Reshaping an antibody against a conserved domain protein from Bacillota

We start with an antibody Fv whose heavy chain sits on helices of the target, a conserved domain protein from Bacillota, while its light chain mainly meets an adjoining loop. The structures and outcomes that follow all come from computational predictions assessed at the interface, not from measurements.

The target: MENIIGISEAARLIGIAEQPLRCMLKSNKCTFGVAYKREGSTRHIYRIDKNALDRCLKGEQNLFKN

The starting design: VH: EVKLVESGGGLGQPGGSLRLSCATSGFISNDGYHNWARQPPGKALEWLGFIGSELSGLTTEYSASVKGRFTISRDNSQGILYLQMNTLRAEDSATYYCARVNAKGELYWGQGTSVTVSS VL: DVLMTQTPLSLPVSLGDQASISCRFSQSLLSSYGTTLLEWYLQKSGQSPKLLIYKVSNRASGVPDRFSGSGSGTDFTLKISRVEAEDLGVYYCFQRRIAPYTFGGGTKLEIK

Computed backbone of the complex, before any changes:
Amino acid sequence: MENIIGISEAARLIGIAEQPLRCMLKSNKCTFGVAYKREGSTRHIYRIDKNALDRCLKGEQNLFKN
Amino acid sequence: EVKLVESGGGLGQPGGSLRLSCATSGFISNDGYHNWARQPPGKALEWLGFIGSELSGLTTEYSASVKGRFTISRDNSQGILYLQMNTLRAEDSATYYCARVNAKGELYWGQGTSVTVSS
Amino acid sequence: DVLMTQTPLSLPVSLGDQASISCRFSQSLLSSYGTTLLEWYLQKSGQSPKLLIYKVSNRASGVPDRFSGSGSGTDFTLKISRVEAEDLGVYYCFQRRIAPYTFGGGTKLEIK
């Protein structure tokens, strides 16, 4: 596993519930990940950058965009 | 509410060892970075080092004053952080603090534990 | 390592005066991630340090608005608009952008 972690693990590490995290990612409010849809799909794919999340856990980067 | 409580301070001897503990509670996140600092009597605060998240692979950094003598470790299953102090010197006499960032990036500090190394 | 200078070492004031404390660094603390990890602490005699300002200019919870932080890059300032007796003590700046992290040497705010 290189630079990607799952929603469940990220939510636990940040200390928020999974549903709010998904909503924030879909709304482009997170600094450490994105959500997008593949062509022809109605389901979101979530990509969470492990290094960016760790910078947040270190306090070097804000978790959320204003 | 969040709390950090240091313990294990006391009297040490030159060349000896002490192990300090920091119990954490009330933090939502389980994987934040953790820092140690100290303050000798009548002197300025001095940062000693940090230990990183499990996500980071438990990376560590140390100040030059303690590198090679002190080791920071953590037991995430118990929520306890440690400072292993080896090869103690008189100048290690100080109040020792642990600290941890919250989700906003604010550092929360404990009340400190006193270490005296006989001269 | 980042070298830093906190000035002045001693700052005698009368109550009601404005006070200003400076920290300067040998390297910029600017981050590509949008934060500058520069903090100010007050330590009163016999107590642990208390966070006043984080991320250059944000007041911590319960800190009166007479405290303000400013600066960028290598130069940072803490200002107290009207010093009160409860503000007396030793002030420290602290950077945690570039390891090894560094505290300033302290500024003792005291009555003339």
């Amino acid at each position: 596993m290189e630079n990607i972690i799952g929603i469940s693990e990220a939510a636990r590490l940040i200390g928020i519930a999974e549903q709010p995290l998904r909503c924030m990612l879909k709304s482009n409010k997170c600094t450490f990940g994105v959500a997008y849809k593949r062509e022809g799909s109605t389901r979101h794919i979530y990509r969470i950058d492990k290094n960016a999340l760790d910078r947040c856990l270190k306090g070097e980067q804000n978790l959320f965009k204003n | 509410e969040v709390k950090l409580v240091e313990s294990g301070g006391g009297l040490g001897q030159p060349g000896g060892s002490l192990r300090l503990s920091c119990a954490t509670s009330g933090f939502i996140s389980n994987d934040g970075y953790h820092n140690w600092a100290r303050q000798p009597p009548g002197k300025a605060l001095e940062w000693l080092g940090f230990i990183g998240s499990e996500l980071s692979g438990l990376t560590t950094e140390y100040s030059a004053s303690v590198k090679g003598r002190f080791t920071i470790s953590r037991d995430n299953s118990q929520g306890i952080l440690y400072l292993q102090m080896n090869t103690l010197r008189a100048e290690d006499s100080a109040t020792y603090y642990c600290a941890r960032v919250n989700a906003k990036g604010e550092l929360y500090w404990g009340q400190g534990t006193s270490v005296t190394v006989s001269s | 390592d980042v070298l830093m200078t906190q000035t002045p070492l001693s700052l005698p004031v009368s109550l009601g005066d404005q006070a200003s404390i400076s920290c300067r660094f040998s390297q910029s603390l600017l981050s590509s991630y949008g934060t500058t990890l520069l903090e100010w602490y007050l330590q009163k005699s016999g107590q642990s340090p208390k966070l006043l300002i984080y991320k250059v200019s944000n007041r911590a919870s319960g800190v009166p608005d007479r405290f303000s932080g400013s600066g960028s890059g290598t130069d940072f300032t803490l200002k107290i608009s009207r010093v009160e007796a409860e503000d007396l003590g030793v002030y420290y700046c602290f950077q945690r952008r570039i390891a090894p992290y560094t505290f300033g040497g302290g500024t003792k705010l005291e009555i003339k």

Numbering runs sequentially along each chain. Antibody residues are labelled heavy-chain or light-chain, and all others belong to the target. At the outset, heavy-chain Tyr33 and Ser53 hydrogen-bond to Asp54, and heavy-chain Leu55 lies against Leu13, Lys50, Leu53, Asp54 and Leu57. The light chain reaches Arg55 and the loop from Gly59 to Asn62. Each step alters the running best and is compared with it.

We begin with heavy-chain Y33N and light-chain L37V and R96L. The tyrosine bonds to Asp54 and rests on Leu57 and Lys58, the leucine covers Gly59 and Glu60, and the arginine grazes Lys58 and Gly59. The result is a far poorer predicted binder, with no reliable placement on the target. Shortening three side chains may remove too much support, though we cannot blame any one.

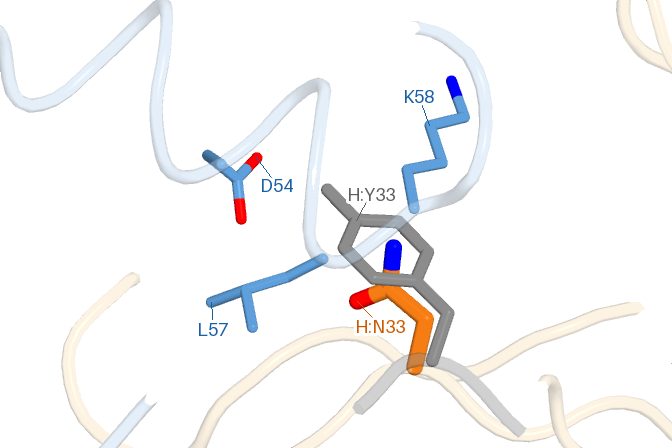
Heavy-chain Y33N is laid onto the earlier pose near Asp54, Leu57 and Lys58, with the old side chain gray, the new one orange and the target's residues blue. The close-ups each come from a single predicted structure, whose polar contacts are dashed; the text goes by what most predictions agree on, which may be fewer bonds.

Next, heavy-chain I28F replaces a CDR-H1 isoleucine that leans on Gly15. Predicted binding stays about level, so we keep the starting design. The phenylalanine nestles against Ile14, Cys56, Leu57 and Leu63 and makes a backbone hydrogen bond with Ile14. These added contacts do not explain why nothing improves.

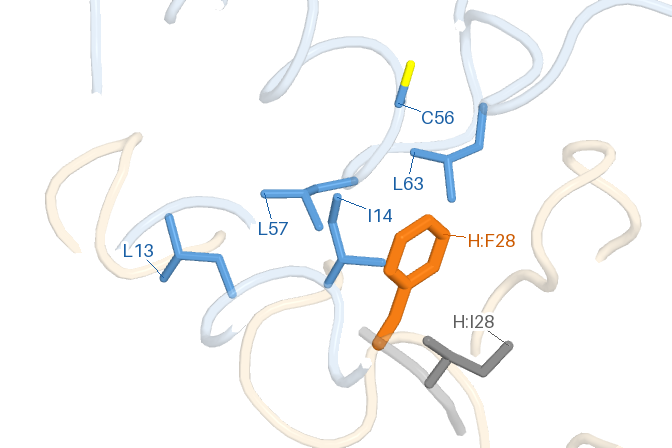
Heavy-chain I28F appears near Ile14, Leu57 and Leu63, with the old binder laid onto the new pose.

Now we pair heavy-chain S53V, at the CDR-H2 serine bonded to Asp54, with light-chain Y33D, at the CDR-L1 tyrosine lying against Arg55. This makes a much poorer predicted binder, and no dependable pose emerges. Valine has no hydroxyl to offer and aspartate lacks the ring's broad surface, so either loss could be responsible.

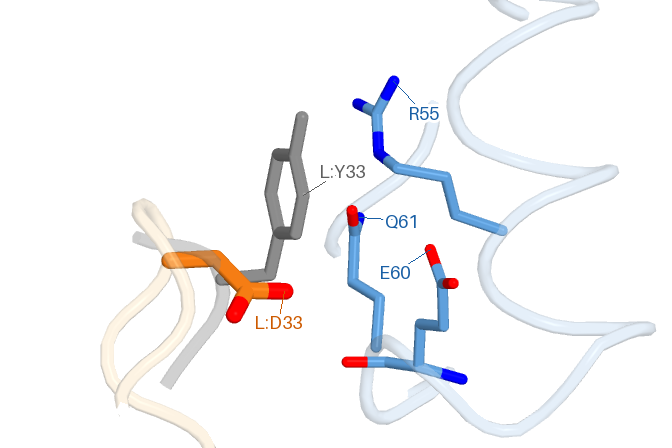
Light-chain Y33D is laid onto the earlier pose near Arg55, Glu60 and Gln61.

Light-chain L37F comes alone, changing the CDR-L1 leucine over Gly59 and Glu60. The variant is a poorer predicted binder. The ring meets the same two residues, while light-chain Thr35 loses its bond to the Glu60 backbone and light-chain Arg96 gains one to Gly59. That exchange gives no clear cause for the decline.

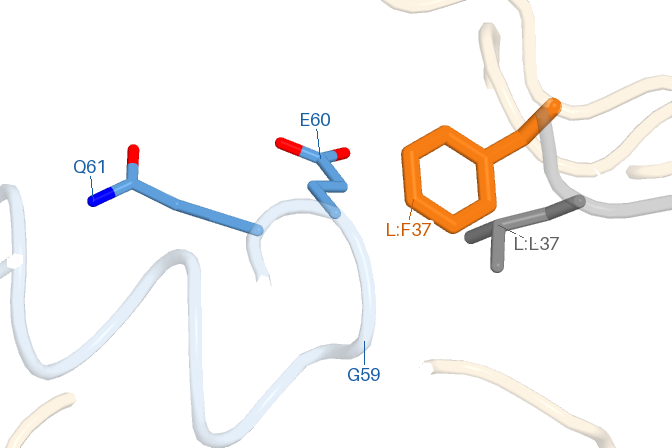
Light-chain L37F is shown beside Gly59, Glu60 and Gln61.

With heavy-chain Y33W, we return to the CDR-H1 tyrosine spanning Asp54, Leu57 and Lys58. Again we get a poorer predicted binder. The pose shifts, and the tryptophan bonds to the Cys56 backbone and lies along Leu57, Lys58 and Gly59, leaving Asp54. Tyrosine probably suits this helix because its ring covers nonpolar surface while its hydroxyl reaches the carboxylate.

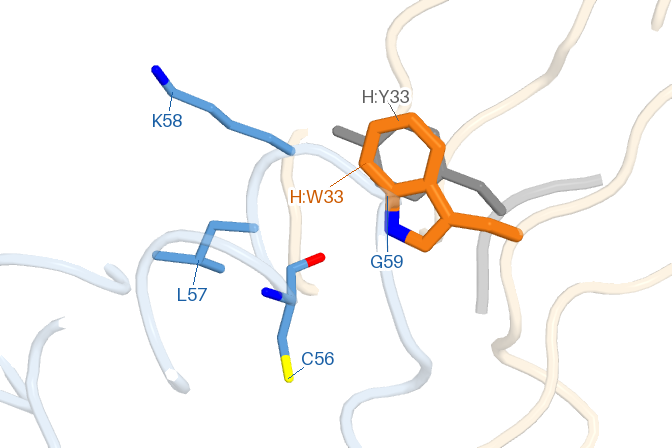
Heavy-chain Y33W appears near Cys56, Leu57, Lys58 and Gly59, with the old binder laid onto the new pose.

The following step combines heavy-chain I28A with light-chain T35P and Y101H. The isoleucine touches Gly15, the threonine bonds to the Glu60 backbone, and the tyrosine brushes Lys58. The design is neither a better nor a poorer predicted binder, and we set it aside. Alanine still meets Gly15, proline rests on Asn62, and histidine finds no steady partner. The original side chains seem dispensable, unless gains and losses cancel.

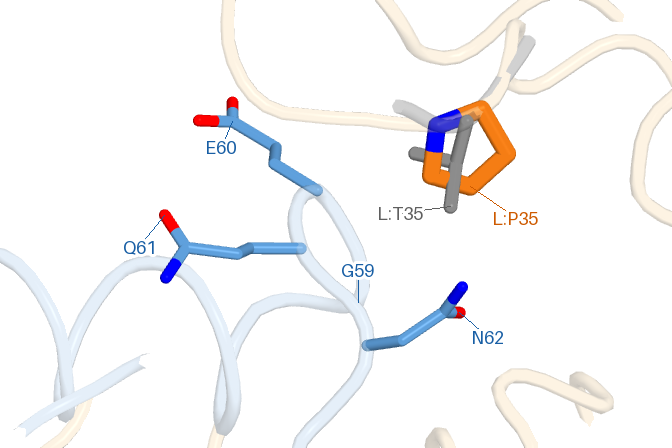
Light-chain T35P is shown along the loop from Gly59 to Asn62.

Light-chain K55R changes a CDR-L2 lysine that hydrogen-bonds to Asn62. This is a better predicted binder and becomes the running best. Arginine keeps that bond, adds one to the Gly59 backbone, and lies across Glu60 and Gln61. Its broad guanidinium group, with several hydrogen-bond donors, likely suits a loop offering several acceptors. Elsewhere, heavy-chain Asn30 gains backbone bonds with Leu13 and Ile14, while light-chain Thr35 lets go of Glu60.

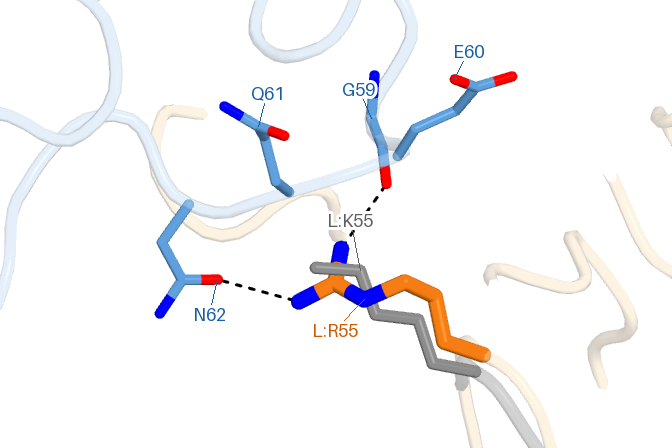
Light-chain K55R appears along Gly59 to Asn62, with the old binder laid onto the new pose.

Heavy-chain G32S and G105Y then replace two glycines, one in CDR-H1 skimming Leu57 and one in CDR-H3 skimming Gly59. Together they give a poorer predicted binder. The serine still hardly meets Leu57, while the tyrosine contacts Asn62 and bonds to the Leu63 backbone. Heavy-chain Asn30 and Tyr33 lose backbone bonds to the target, suggesting that the added bulk unsettles CDR-H1.

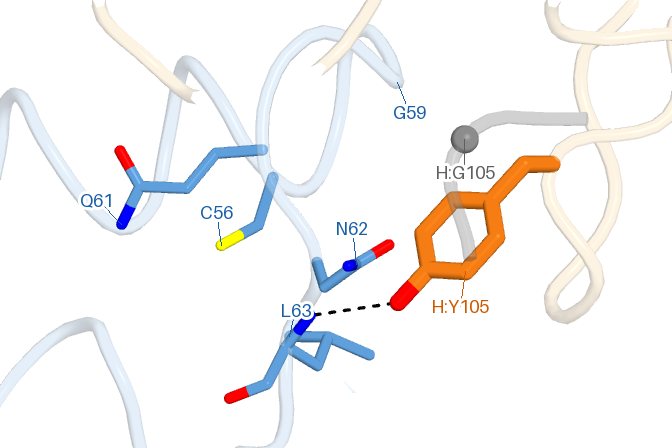
Heavy-chain G105Y is shown near Gly59, Asn62 and Leu63.

Consider heavy-chain Y33Q with G105Q. The tyrosine holds Asp54, Leu57 and Lys58, including a backbone bond with Leu57, and the glycine lies just within reach of Gly59. Out comes a far poorer predicted binder with no trustworthy pose. Glutamine can hydrogen-bond but has no ring, which fits the earlier trouble in replacing this tyrosine, although the glycine substitution may contribute.

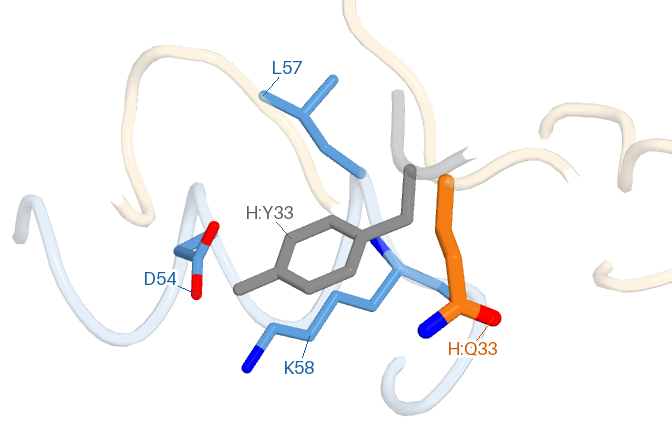
Heavy-chain Y33Q is shown with Asp54, Leu57 and Lys58.

Next come heavy-chain N30F and light-chain L37W. The asparagine makes backbone bonds with Leu13 and Ile14 and touches Gly15, while the leucine now rests on Lys58 and Glu60. Predicted binding is essentially unchanged, and the running best stands. Phenylalanine trades those bonds for contact with Ile14 and Leu57. Tryptophan covers Gly59 through Gln61 and bonds to the Glu60 backbone, but heavy-chain Ala103 loses its bond with Leu63. Gains and losses may balance.

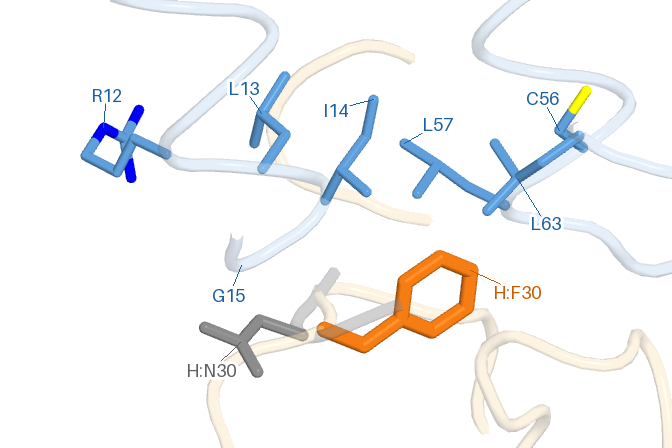
Heavy-chain N30F is shown near Leu13, Ile14, Gly15 and Leu57.

Heavy-chain N30E changes that same asparagine, along with heavy-chain V101M, where a CDR-H3 valine touches Lys58. The pair yields a poorer predicted binder. Glutamate scarcely reaches Leu13, methionine spreads over Leu57, Lys58 and Gly59, and heavy-chain Asp31, Tyr33 and Ser53 each lose a contact with Leu57. A charge may be unwelcome beside this nonpolar patch, or methionine may crowd its neighbours.

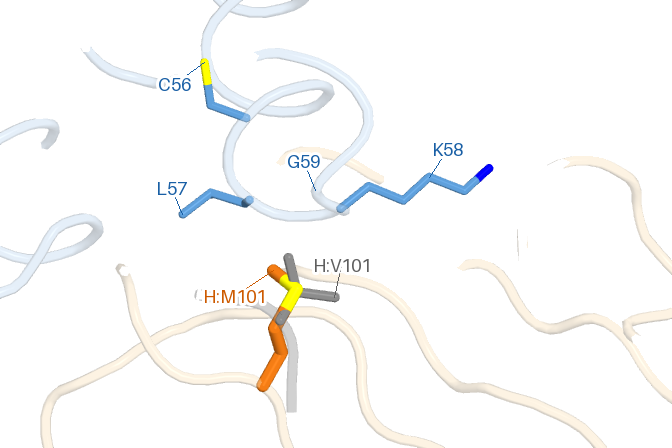
Heavy-chain V101M is shown beside Cys56, Leu57, Lys58 and Gly59.

In CDR-H2, heavy-chain S56D replaces a serine that only just reaches Asp54. This single substitution makes a poorer predicted binder. The new carboxylate sits close to that of Asp54, so repulsion between like charges is the likely reason.

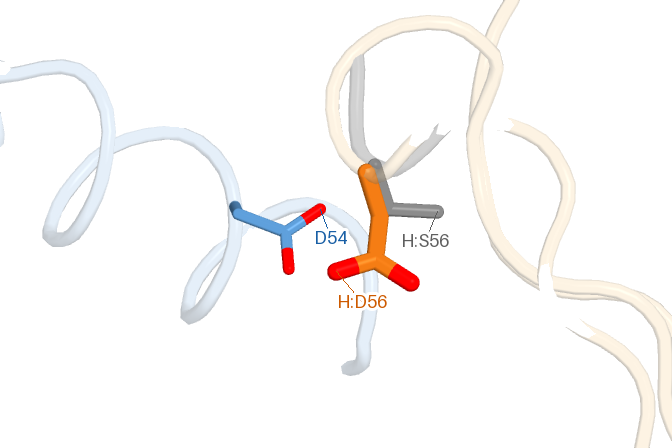
Heavy-chain S56D is shown beside Asp54.

We turn to heavy-chain D31N and K104R. The aspartate touches Leu13 and Leu57 and shares a backbone bond with Leu13, and the CDR-H3 lysine grazes Asn62. Here we have a better predicted binder, and both substitutions carry forward. Asparagine rests on Leu13 and bonds to its backbone, arginine remains marginal at Asn62, and heavy-chain Asn30 loses its backbone bonds to the target. Removing a charge beside leucines may help, but neither substitution is tested alone.

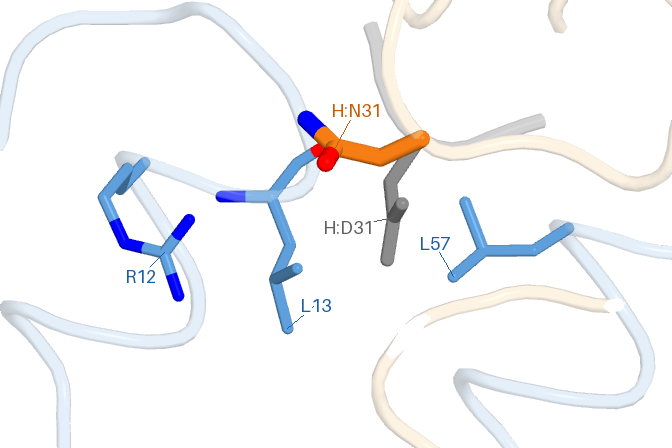
Heavy-chain D31N is shown near Arg12, Leu13 and Leu57.

Heavy-chain N31D and light-chain R55K restore two original residues, accompanied by heavy-chain G32A. Going in, the asparagine bonds to Leu13, the arginine spans Gly59 to Asn62, and the glycine skims Leu57. The variant is a comparable predicted binder and is not adopted. Aspartate only rests on Leu13, lysine keeps just Asn62, and alanine adds little. New contacts from heavy-chain Phe50 to Lys58 and light-chain Arg96 to Gly59 may compensate, so the earlier gains seem to depend on context.

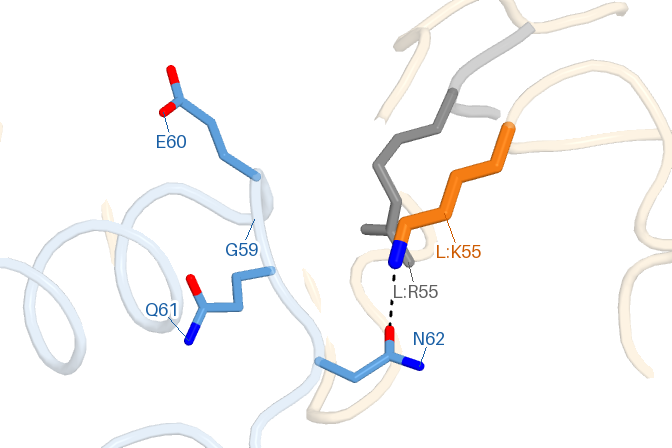
Light-chain R55K is shown along Gly59 to Asn62.

Now take heavy-chain A103P and light-chain T35Y. The CDR-H3 alanine touches Leu63 and shares a backbone bond with it, while the threonine barely meets Glu60. A poorer predicted binder results. Tyrosine covers Glu60 and Gln61, and proline touches Leu63 without the bond. Proline's missing amide hydrogen could explain this, though the tyrosine may matter too, and losing that bond was tolerated in an earlier combination.

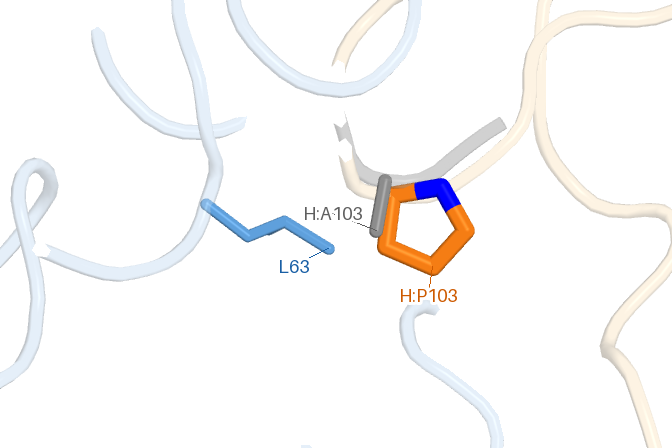
Heavy-chain A103P is shown beside Leu63.

Heavy-chain S29P and H34A arrive with light-chain I98L, all at positions that have no steady target contact in the running best. The combination is a better predicted binder, and we keep it. Proline settles against Ile14, Leu57 and Leu63, while the other two still make no lasting contact. Heavy-chain Asn30 regains its backbone bonds with Leu13 and Ile14. Proline plausibly fills the nonpolar patch and stiffens CDR-H1, but its partners could help indirectly.

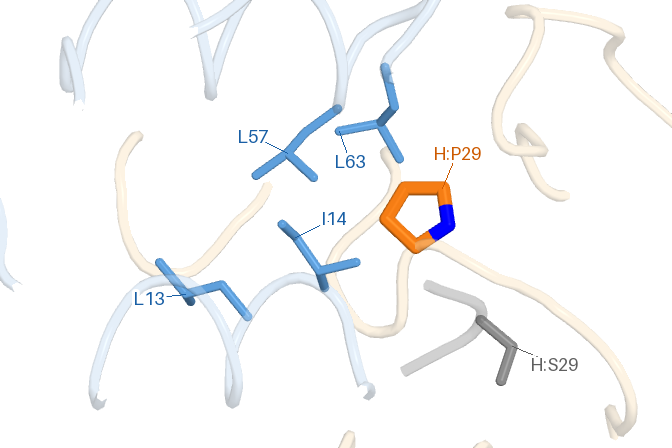
Heavy-chain S29P appears near Leu13, Ile14, Leu57 and Leu63, with the old binder laid onto the new pose.

That design is the best overall, a far better predicted binder than the start, with a confidently modelled interface. It carries heavy-chain S29P, D31N, H34A and K104R, and light-chain K55R and I98L.

Its sequence: VH: EVKLVESGGGLGQPGGSLRLSCATSGFIPNNGYANWARQPPGKALEWLGFIGSELSGLTTEYSASVKGRFTISRDNSQGILYLQMNTLRAEDSATYYCARVNARGELYWGQGTSVTVSS VL: DVLMTQTPLSLPVSLGDQASISCRFSQSLLSSYGTTLLEWYLQKSGQSPKLLIYRVSNRASGVPDRFSGSGSGTDFTLKISRVEAEDLGVYYCFQRRLAPYTFGGGTKLEIK

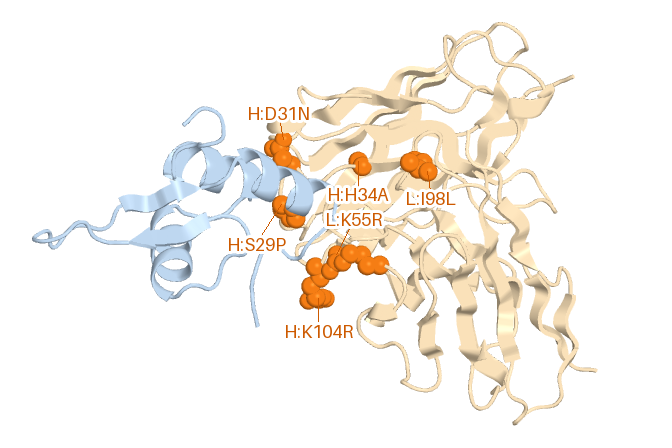
The final complex shows the target in pale blue and the binder in pale orange, with side chains that differ from the start as orange spheres.

So what does this target want? On the helix bearing Asp54, Leu57 and Lys58, the predictions favor heavy-chain Tyr33, offering both ring and hydroxyl, with heavy-chain Ser53 as another hydrogen-bond donor and heavy-chain Leu55 as nonpolar cover. Around Leu13 and Ile14, they favor a CDR-H1 carrying heavy-chain Pro29 against the nonpolar patch, and neutral Asn30 and Asn31 bonding through the backbone. Along the target's loop, they favor a long donor such as light-chain Arg55, and small heavy-chain Ala103 pairing with the Leu63 backbone.

The predictions argue against replacing heavy-chain Tyr33, putting an acid beside Asp54, or using phenylalanine at light-chain position 37. More tentatively, since those substitutions come in groups, they favor keeping heavy-chain Gly105 and light-chain Tyr33. Larger side chains often add contacts here without improving predicted binding.